# Minibinder design against an anti-sigma regulatory factor

The target is an anti-sigma regulatory factor, annotated as a Ser/Thr protein kinase, from *Streptosporangium saharense*. The binder is a 63-residue minibinder. Each mutant below is built on the template, meaning the best design so far.

Target sequence: MAELAFCLPDLPDVRDFAEAHAVQGGMTRERLADFLVAVNEVATNAVTHGHPTAKAVMRIWCVGRTLVVEVHDEGHWDPETPPGETPPAPFATSGMGLWVARMVSSDIRFETGAAGTFITMFFKV

Starting binder sequence: MFEEALKEFDELEEKYPEVDEEFREYIYEVLKRQEIDGDEELYANGIRIIIRALKKQAKEKNQ

Here is the predicted structure of the unmutated complex.
Amino acid sequence: MAELAFCLPDLPDVRDFAEAHAVQGGMTRERLADFLVAVNEVATNAVTHGHPTAKAVMRIWCVGRTLVVEVHDEGHWDPETPPGETPPAPFATSGMGLWVARMVSSDIRFETGAAGTFITMFFKV
Amino acid sequence: MFEEALKEFDELEEKYPEVDEEFREYIYEVLKRQEIDGDEELYANGIRIIIRALKKQAKEKNQ
């Protein structure tokens, strides 16, 4: 498992970190473009829509043929509906970036509680 | 690169006028983020994902 703490100005470093571990995990160059868009959308969400001043943490590991990317922020998301689970609806327009992440990941999950918000993406490699 | 992806989205919008306002709003956010971040390739790829998804939806409706 690899880990990187970040804030908004660090997004380019987050993308470099994620790319290196995706390549190490066996992701082809063709798939990296979509992967990095998903990473950028989820990471941006964590540092703009979570707690305004908190850092976020990205964690990356593999389970078999699946690359797992978890982003944790200490903000409290108000989960009226799970974002990105279906194509955008009138009340889901604010979730377009996360919808994009769902379109290119194998799965995406959201969890919120006392420890903050966790967004976990799964990519088959 | 980024300009080409924007042009392709504009052409898609003309062909499929049912493309709704939230896609345009997202494109404006992408423009703003690209200007700050400077990673043209990343944000162009984001637009291409949307284009691909919308083309797939249109193709499925024609089946």
């Amino acid at each position: 498992m690899a880990e990187l703490a970040f804030c908004l100005p660090d997004l380019p470093d987050v993308r470099d970190f994620a790319e290196a571990h995706a390549v190490q995990g066996g992701m082809t160059r063709e798939r990296l473009a979509d992967f990095l868009v998903a990473v950028n959308e989820v990471a941006t969400n964590a540092v703009t829509h979570g707690h305004p001043t908190a850092k976020a943490v990205m964690r990356i590991w593999c389970v078999g043929r699946t690359l797992v990317v978890e982003v944790h922020d200490e903000g409290h998301w108000d989960p009226e509906t799970p974002p990105g689970e279906t194509p955008p609806a009138p009340f889901a327009t604010s979730g377009m970036g996360l919808w994009v992440a769902r379109m290119v990941s194998s799965d995406i999950r959201f969890e919120t509680g006392a420890a903050g918000t966790f967004i976990t993406m799964f990519f088959k490699v | 690169m980024f300009e080409e992806a924007l042009k392709e989205f504009d052409e898609l919008e003309e062909k499929y006028p049912e493309v709704d306002e939230e896609f345009r709003e997202y494109i404006y956010e992408v423009l703003k983020r690209q200007e700050i971040d400077g990673d043209e390739e990343l944000y162009a790829n984001g637009i291409r994902i949307i284009i691909r998804a919308l083309k797939k939806q249109a193709k499925e409706k024609n089946q």

Every structure and every binding outcome on this page is a computed estimate, and only experiments could confirm it.

## The site

The binder sits on a mostly helical face of the target. Leu36, Val37, Met96, Trp99, Val100, Met103 and Val104 give this face a greasy centre. Arg15, Asp34, Asn40, Glu41 and Thr44 add charge and polarity.

In the starting model, binder helices 2 and 3 make most of the contacts. On helix 2, Glu22 and Phe23 lie against target Met96, Tyr26 hydrogen-bonds to target Glu41, and Arg33 forms a salt bridge with the same Glu41. Asp37 and Asp39 both pair with target Arg15. On helix 3, Leu42 and Ile49 fill the greasy centre, Tyr43 hydrogen-bonds to target Asn40, and Arg52 pairs with target Asp34.

## 1. Gly46Leu

Binder Gly46, on helix 3, has no side chain and only grazes target Val37. The replacement is leucine.

The Gly46Leu mutant is set against the template, and its predicted binding to the target is superior. It becomes the new template. Leu46 now rests against target Val37 and Glu41, while Tyr26 gives up its packing on Glu41. A likely reason is that a greasy side chain covers Val37 where glycine offers almost nothing.

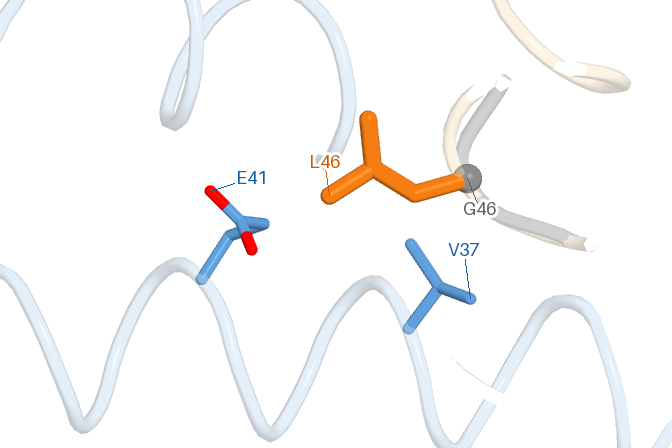
Close-up of Gly46Leu with target Val37 and Glu41; the old side chain is gray, the new one orange and the target blue. Dashes in these pictures mark polar contacts in a single prediction; some don't hold up in repeat predictions, and the text doesn't count them.

## 2. Asp39Asn + Ile49Tyr

Two replacements come together. Asp39, in the loop before helix 3, forms a salt bridge with target Arg15. Ile49, on helix 3, lies against target Asp34, Val37, Val100 and Val104.

With Asp39Asn + Ile49Tyr, the binder is predicted to hold the target less tightly, so the template stays. Asn39 only brushes Arg15. Tyr49 keeps Asp34 and Val104, and gains Met103 along with a hydrogen bond to its backbone, but leaves Val37 and Val100. Asparagine has no charge to offer Arg15, which may contribute; the pair cannot be separated.

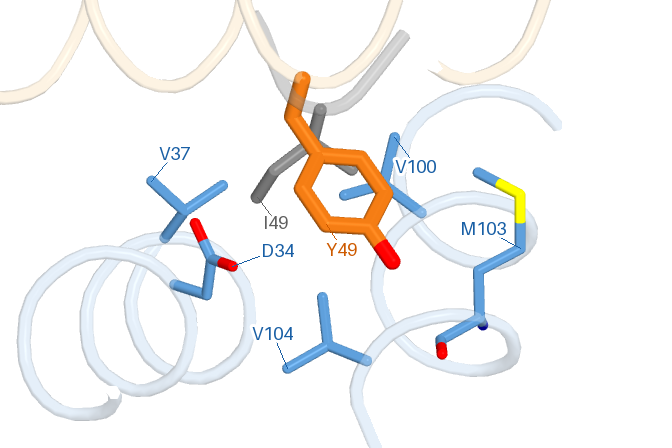
Close-up of Ile49Tyr with target Asp34, Val37, Val100, Met103 and Val104.

## 3. Arg33Glu

Arg33, on helix 2, forms a salt bridge with target Glu41. Glutamate reverses its charge.

For Arg33Glu, predicted binding to the target is lower, and the template is kept. The new Glu33 sits close to Glu41, and Asp39 loses its packing on target Arg15. The probable cause is simple: two negative charges now face each other where opposite charges used to attract.

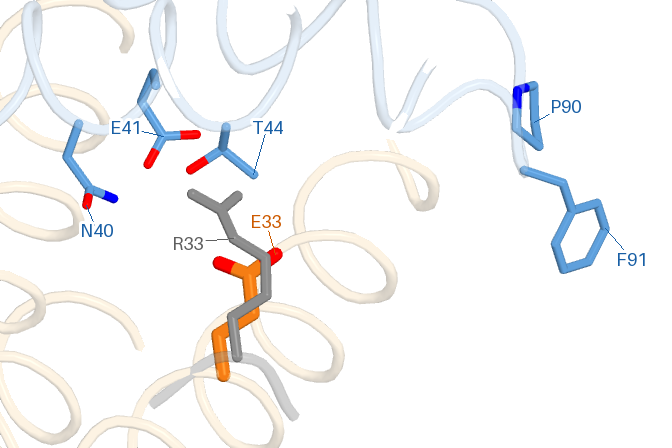
Close-up of Arg33Glu with target Asn40, Glu41, Thr44, Pro90 and Phe91.

## 4. Glu22Pro

Glu22, on helix 2, lies against target Met96. Proline is shorter, uncharged and often awkward within a helix.

Bearing the Glu22Pro replacement, the binder is expected to hold the target with unchanged strength, so the template does not change. Pro22 makes only slight contact with Met96. Glu22 has no charged partner in the model, which may be why losing its charge costs little.

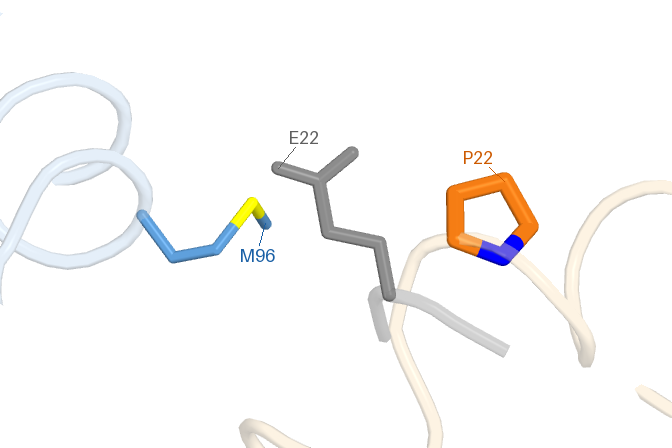
Close-up of Glu22Pro with target Met96.

## 5. Gln57Arg

Gln57, towards the end of helix 3, makes only marginal contact with target Trp99. Arginine is longer and positively charged.

The Gln57Arg mutant is set against the template, and its modelled binding is indistinguishable. The template stays. Arg57 finds no lasting contact on the target. As the glutamine was contributing little, there was probably little to lose.

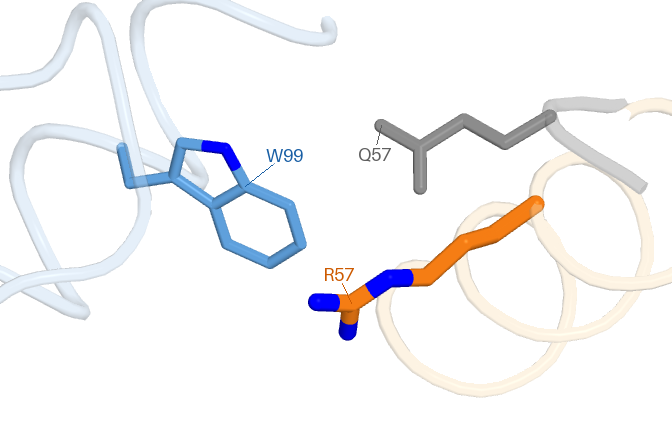
Close-up of Gln57Arg with target Trp99.

## 6. Arg33His

This mutant returns to Arg33 and its salt bridge with target Glu41. Histidine is smaller and carries at most a weak positive charge near neutral pH.

With Arg33His, the binder is predicted to bind the target less tightly, and the template is retained. His33 loses the salt bridge and merely skims target Thr44. The likely explanation is the loss of a full, far-reaching positive charge opposite Glu41.

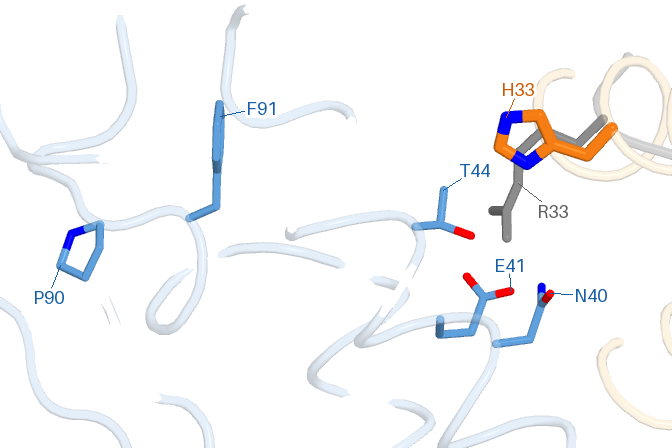
Close-up of Arg33His with target Asn40, Glu41, Thr44, Pro90 and Phe91.

## 7. Ala53Lys

Ala53, on helix 3, touches target Trp99 and Met103. Lysine adds a long, flexible chain with a charged end.

For Ala53Lys, computed binding to the target holds steady, and the template is unchanged. Lys53 still lies against both Trp99 and Met103. The carbon chain of lysine can plausibly stand in for alanine there, with the charge finding no partner in the model.

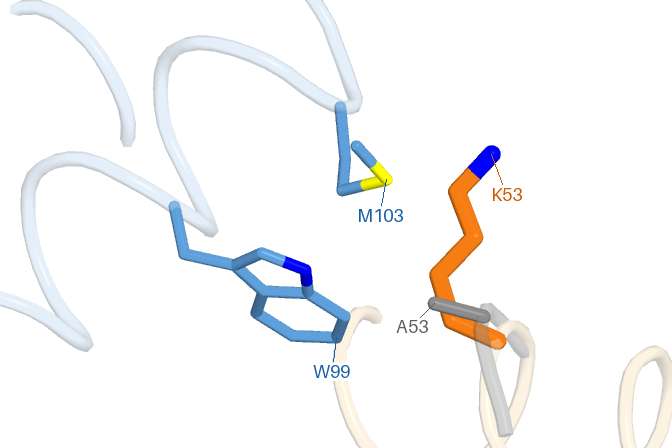
Close-up of Ala53Lys with target Trp99 and Met103.

## 8. Leu42Asp + Gln57Glu

Leu42, at the start of helix 3, is buried against target Arg15, Leu36, Val37 and Asn40. Gln57 only grazes Trp99. Both replacements are acidic.

Bearing Leu42Asp + Gln57Glu, the binder is predicted to bind the target far less strongly, and the template stays. The model no longer places either new side chain reliably, so its contacts cannot be read. A charged aspartate is a poor match for Leu36 and Val37, which may explain much of the loss, though Gln57Glu is not tested alone.

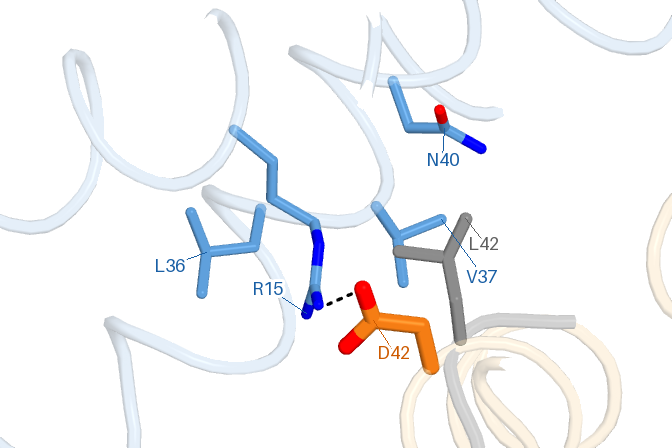
Close-up of Leu42Asp with target Arg15, Leu36, Val37 and Asn40.

## 9. Phe23Leu

Phe23, on helix 2, covers target Met96 and Trp99. Leucine is also greasy, but smaller and not aromatic.

The Phe23Leu mutant is set against the template, and its predicted binding is superior. It becomes the new template. Leu23 keeps Met96 but drops Trp99. The contacts do not explain the gain, since the list gets shorter rather than longer.

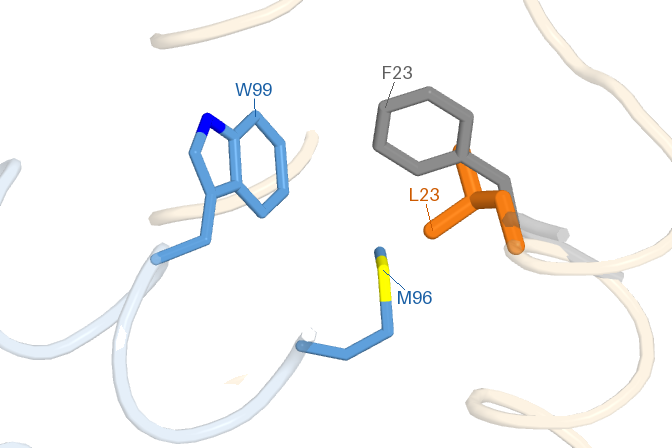
Close-up of Phe23Leu with target Met96 and Trp99.

## 10. Gln57Tyr

Gln57 still has only its marginal contact with target Trp99. Tyrosine brings a large aromatic ring.

With Gln57Tyr, the binder is predicted to hold the target just as tightly, and the template is not replaced. Tyr57 settles into no stable contact, not even with Trp99. This position seems to lie too near the edge for the ring to be of use.

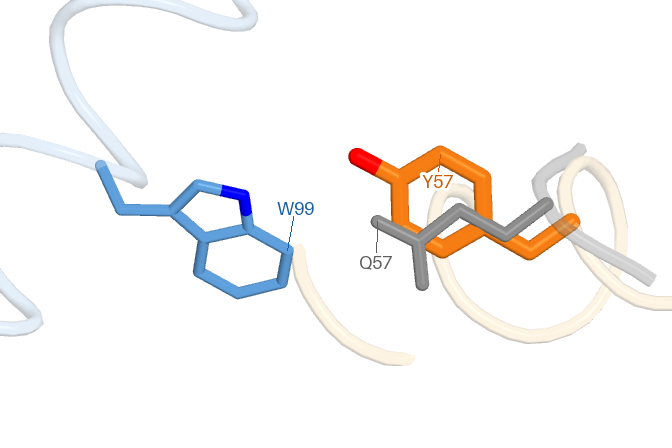
Close-up of Gln57Tyr with target Trp99.

## 11. Asn45Ala

Asn45, on helix 3, lightly touches target Ala33 and Val37. Alanine removes its polar group.

For Asn45Ala, modelled binding is level with the template, which stays in place. Ala45 nestles against Ala33. The asparagine makes no hydrogen bond to the target in the model, so trimming it probably gives up little.

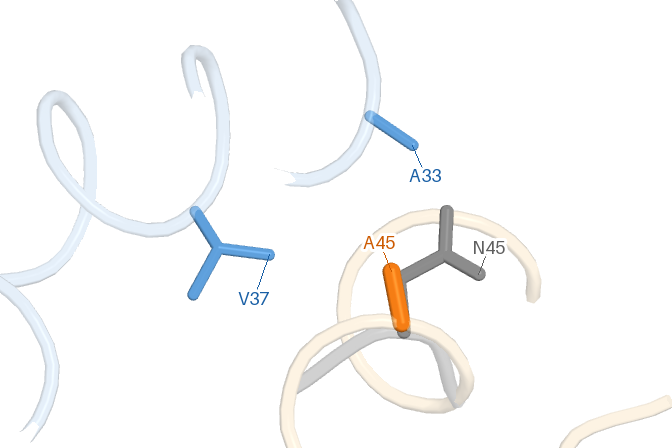
Close-up of Asn45Ala with target Ala33 and Val37.

## 12. Leu23Met + Ile50Leu

Leu23 covers target Met96, and Ile50, on helix 3, covers target Val100. Each replacement exchanges one greasy side chain for another.

Bearing Leu23Met + Ile50Leu, the binder is expected to bind with unchanged strength, and the template remains. Met23 keeps Met96, while Leu50 moves from Val100 to Trp99. Similar size and greasiness probably account for the even result, though two opposing effects could also cancel.

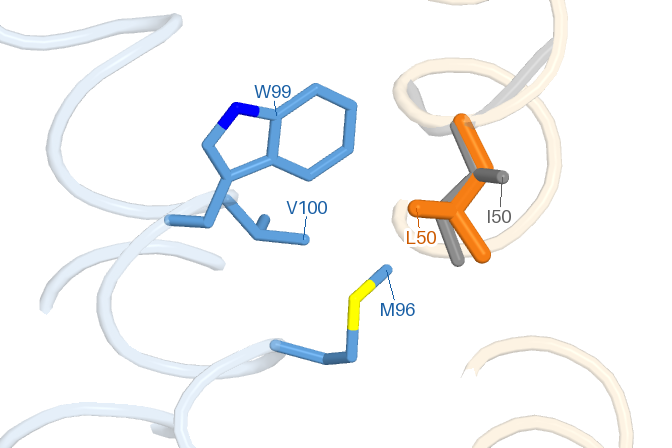
Close-up of Ile50Leu with target Met96, Trp99 and Val100.

## 13. Arg33Met + Asp39Ser

In the current template, Arg33 has its salt bridge with target Glu41 and also hydrogen-bonds to Thr44. Asp39 pairs with target Arg15. Both replacements are uncharged.

The Arg33Met + Asp39Ser mutant is set against the template, and its predicted binding is far inferior. The template stands. Met33 has no lasting contact, and Ser39 just reaches Arg15. Two salt bridges vanish together, a likely reason for the large drop, but their shares cannot be told apart.

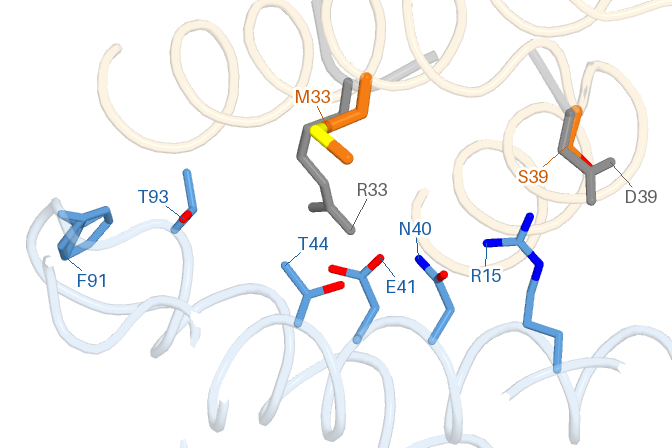
Close-up of Arg33Met + Asp39Ser with target Arg15, Asn40, Glu41, Thr44, Phe91 and Thr93.

## 14. Glu22Pro, on the current template

The proline replacement is tried again, now beside Leu23 instead of Phe23. Glu22 still rests against target Met96.

With Glu22Pro, the binder again appears in the predictions to bind just as tightly, and the template is kept. Pro22 lightly touches Thr93 and Met96. As before, the glutamate's charge has no partner to lose.

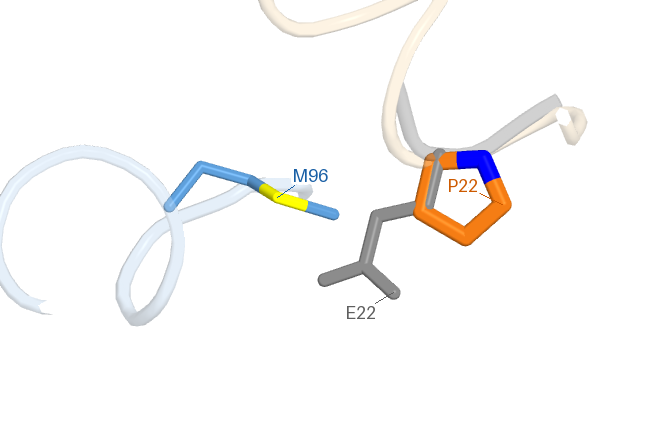
Close-up of Glu22Pro with target Met96.

## 15. Glu29Lys + Leu46Phe

Glu29, on helix 2, lightly touches target Thr93. Leu46 lies against target Val37 and Glu41. The replacements reverse a charge and add an aromatic ring.

For Glu29Lys + Leu46Phe, predicted binding is far lower, and the template stays. Lys29 has no stable contact. Phe46 keeps Val37 and Glu41 and adds Val100, but Tyr43 loses its hydrogen bond to Asn40 and Ile49 loses Val100. The bulkier ring may disturb these neighbours; the part played by Lys29 is unknown.

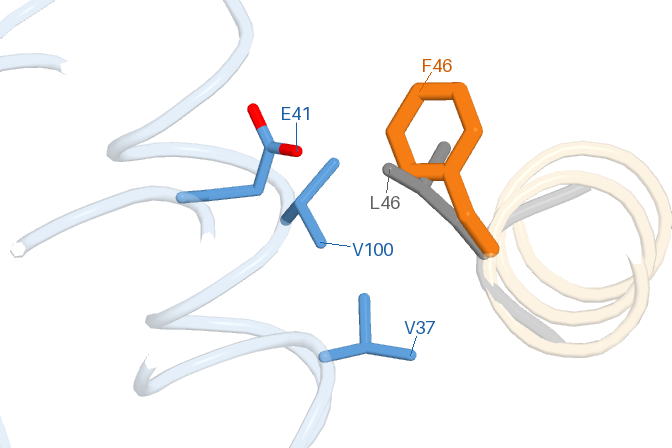
Close-up of Leu46Phe with target Val37, Glu41 and Val100.

## 16. Leu46Tyr + Ala53Trp

Leu46 covers target Val37 and Glu41, and Ala53 touches target Trp99 and Met103. Both replacements are large and aromatic, and tyrosine also carries a hydroxyl.

Bearing Leu46Tyr + Ala53Trp, the binder is predicted to bind the target more strongly, and it becomes the new template. Tyr46 keeps its predecessor's contacts and adds hydrogen bonds to Asn40 and Glu41. Trp53 still covers Trp99 and Met103, and Asn45 now rests on Ala33. Tyrosine's mix of ring and hydroxyl suits this half-greasy, half-polar spot, but the gain belongs to the pair.

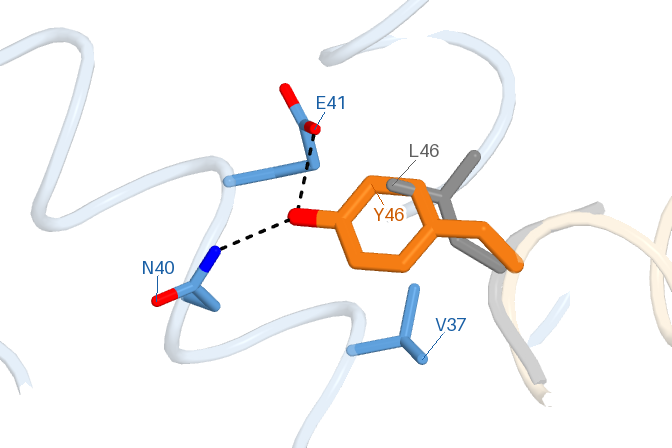
Close-up of Leu46Tyr with target Val37, Asn40 and Glu41.

## The final design

The last template is the overall best, and it is predicted to bind far better than the starting design. It differs by Phe23Leu, Gly46Tyr and Ala53Trp.

Final binder sequence: MFEEALKEFDELEEKYPEVDEELREYIYEVLKRQEIDGDEELYANYIRIIIRWLKKQAKEKNQ

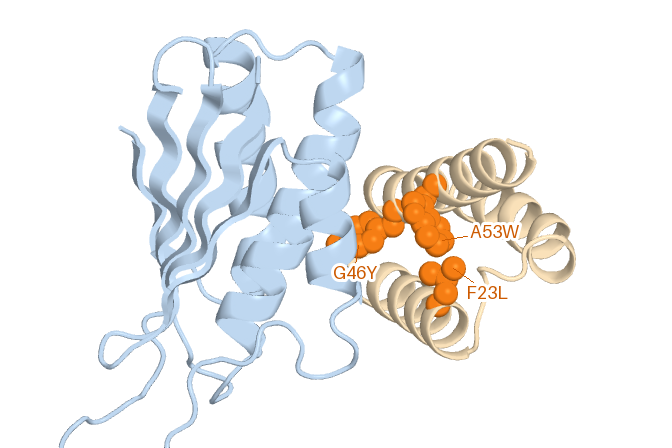
The whole final complex, target pale blue and binder pale orange, with the side chains that differ from the start as orange spheres.

## What this target wants from a binder

The predictions favor a binder that matches charge at the rim and grease at the centre. Position 33 is the clearest case: arginine opposite target Glu41 does better than glutamate or histidine, and methionine also fails, though alongside a second change. Acidic residues at 37 and 39 face target Arg15. Position 39 suffers whenever its charge is removed, but never in a mutant of its own, and 37 is untested.

Positions 42 and 49 call for greasy side chains against Val37 and its neighbours. Evidence for both comes from paired replacements, so it is suggestive only. Position 46 rewards filling: leucine improves on glycine, and tyrosine, which can also reach Asn40 and Glu41, appears in the best design. Phenylalanine there coincides with a large loss, so size alone is no guide.

Position 53 accepts alanine or lysine equally, and tryptophan is part of the winning pair. At 23, leucine is favored over phenylalanine for reasons the contacts do not show. Positions 22, 45 and 57 tolerate the single changes tried, making them poor places to look for large gains.

What to avoid is negative charge facing Glu41, the loss of partners for Arg15, and, more tentatively, acid in the greasy centre.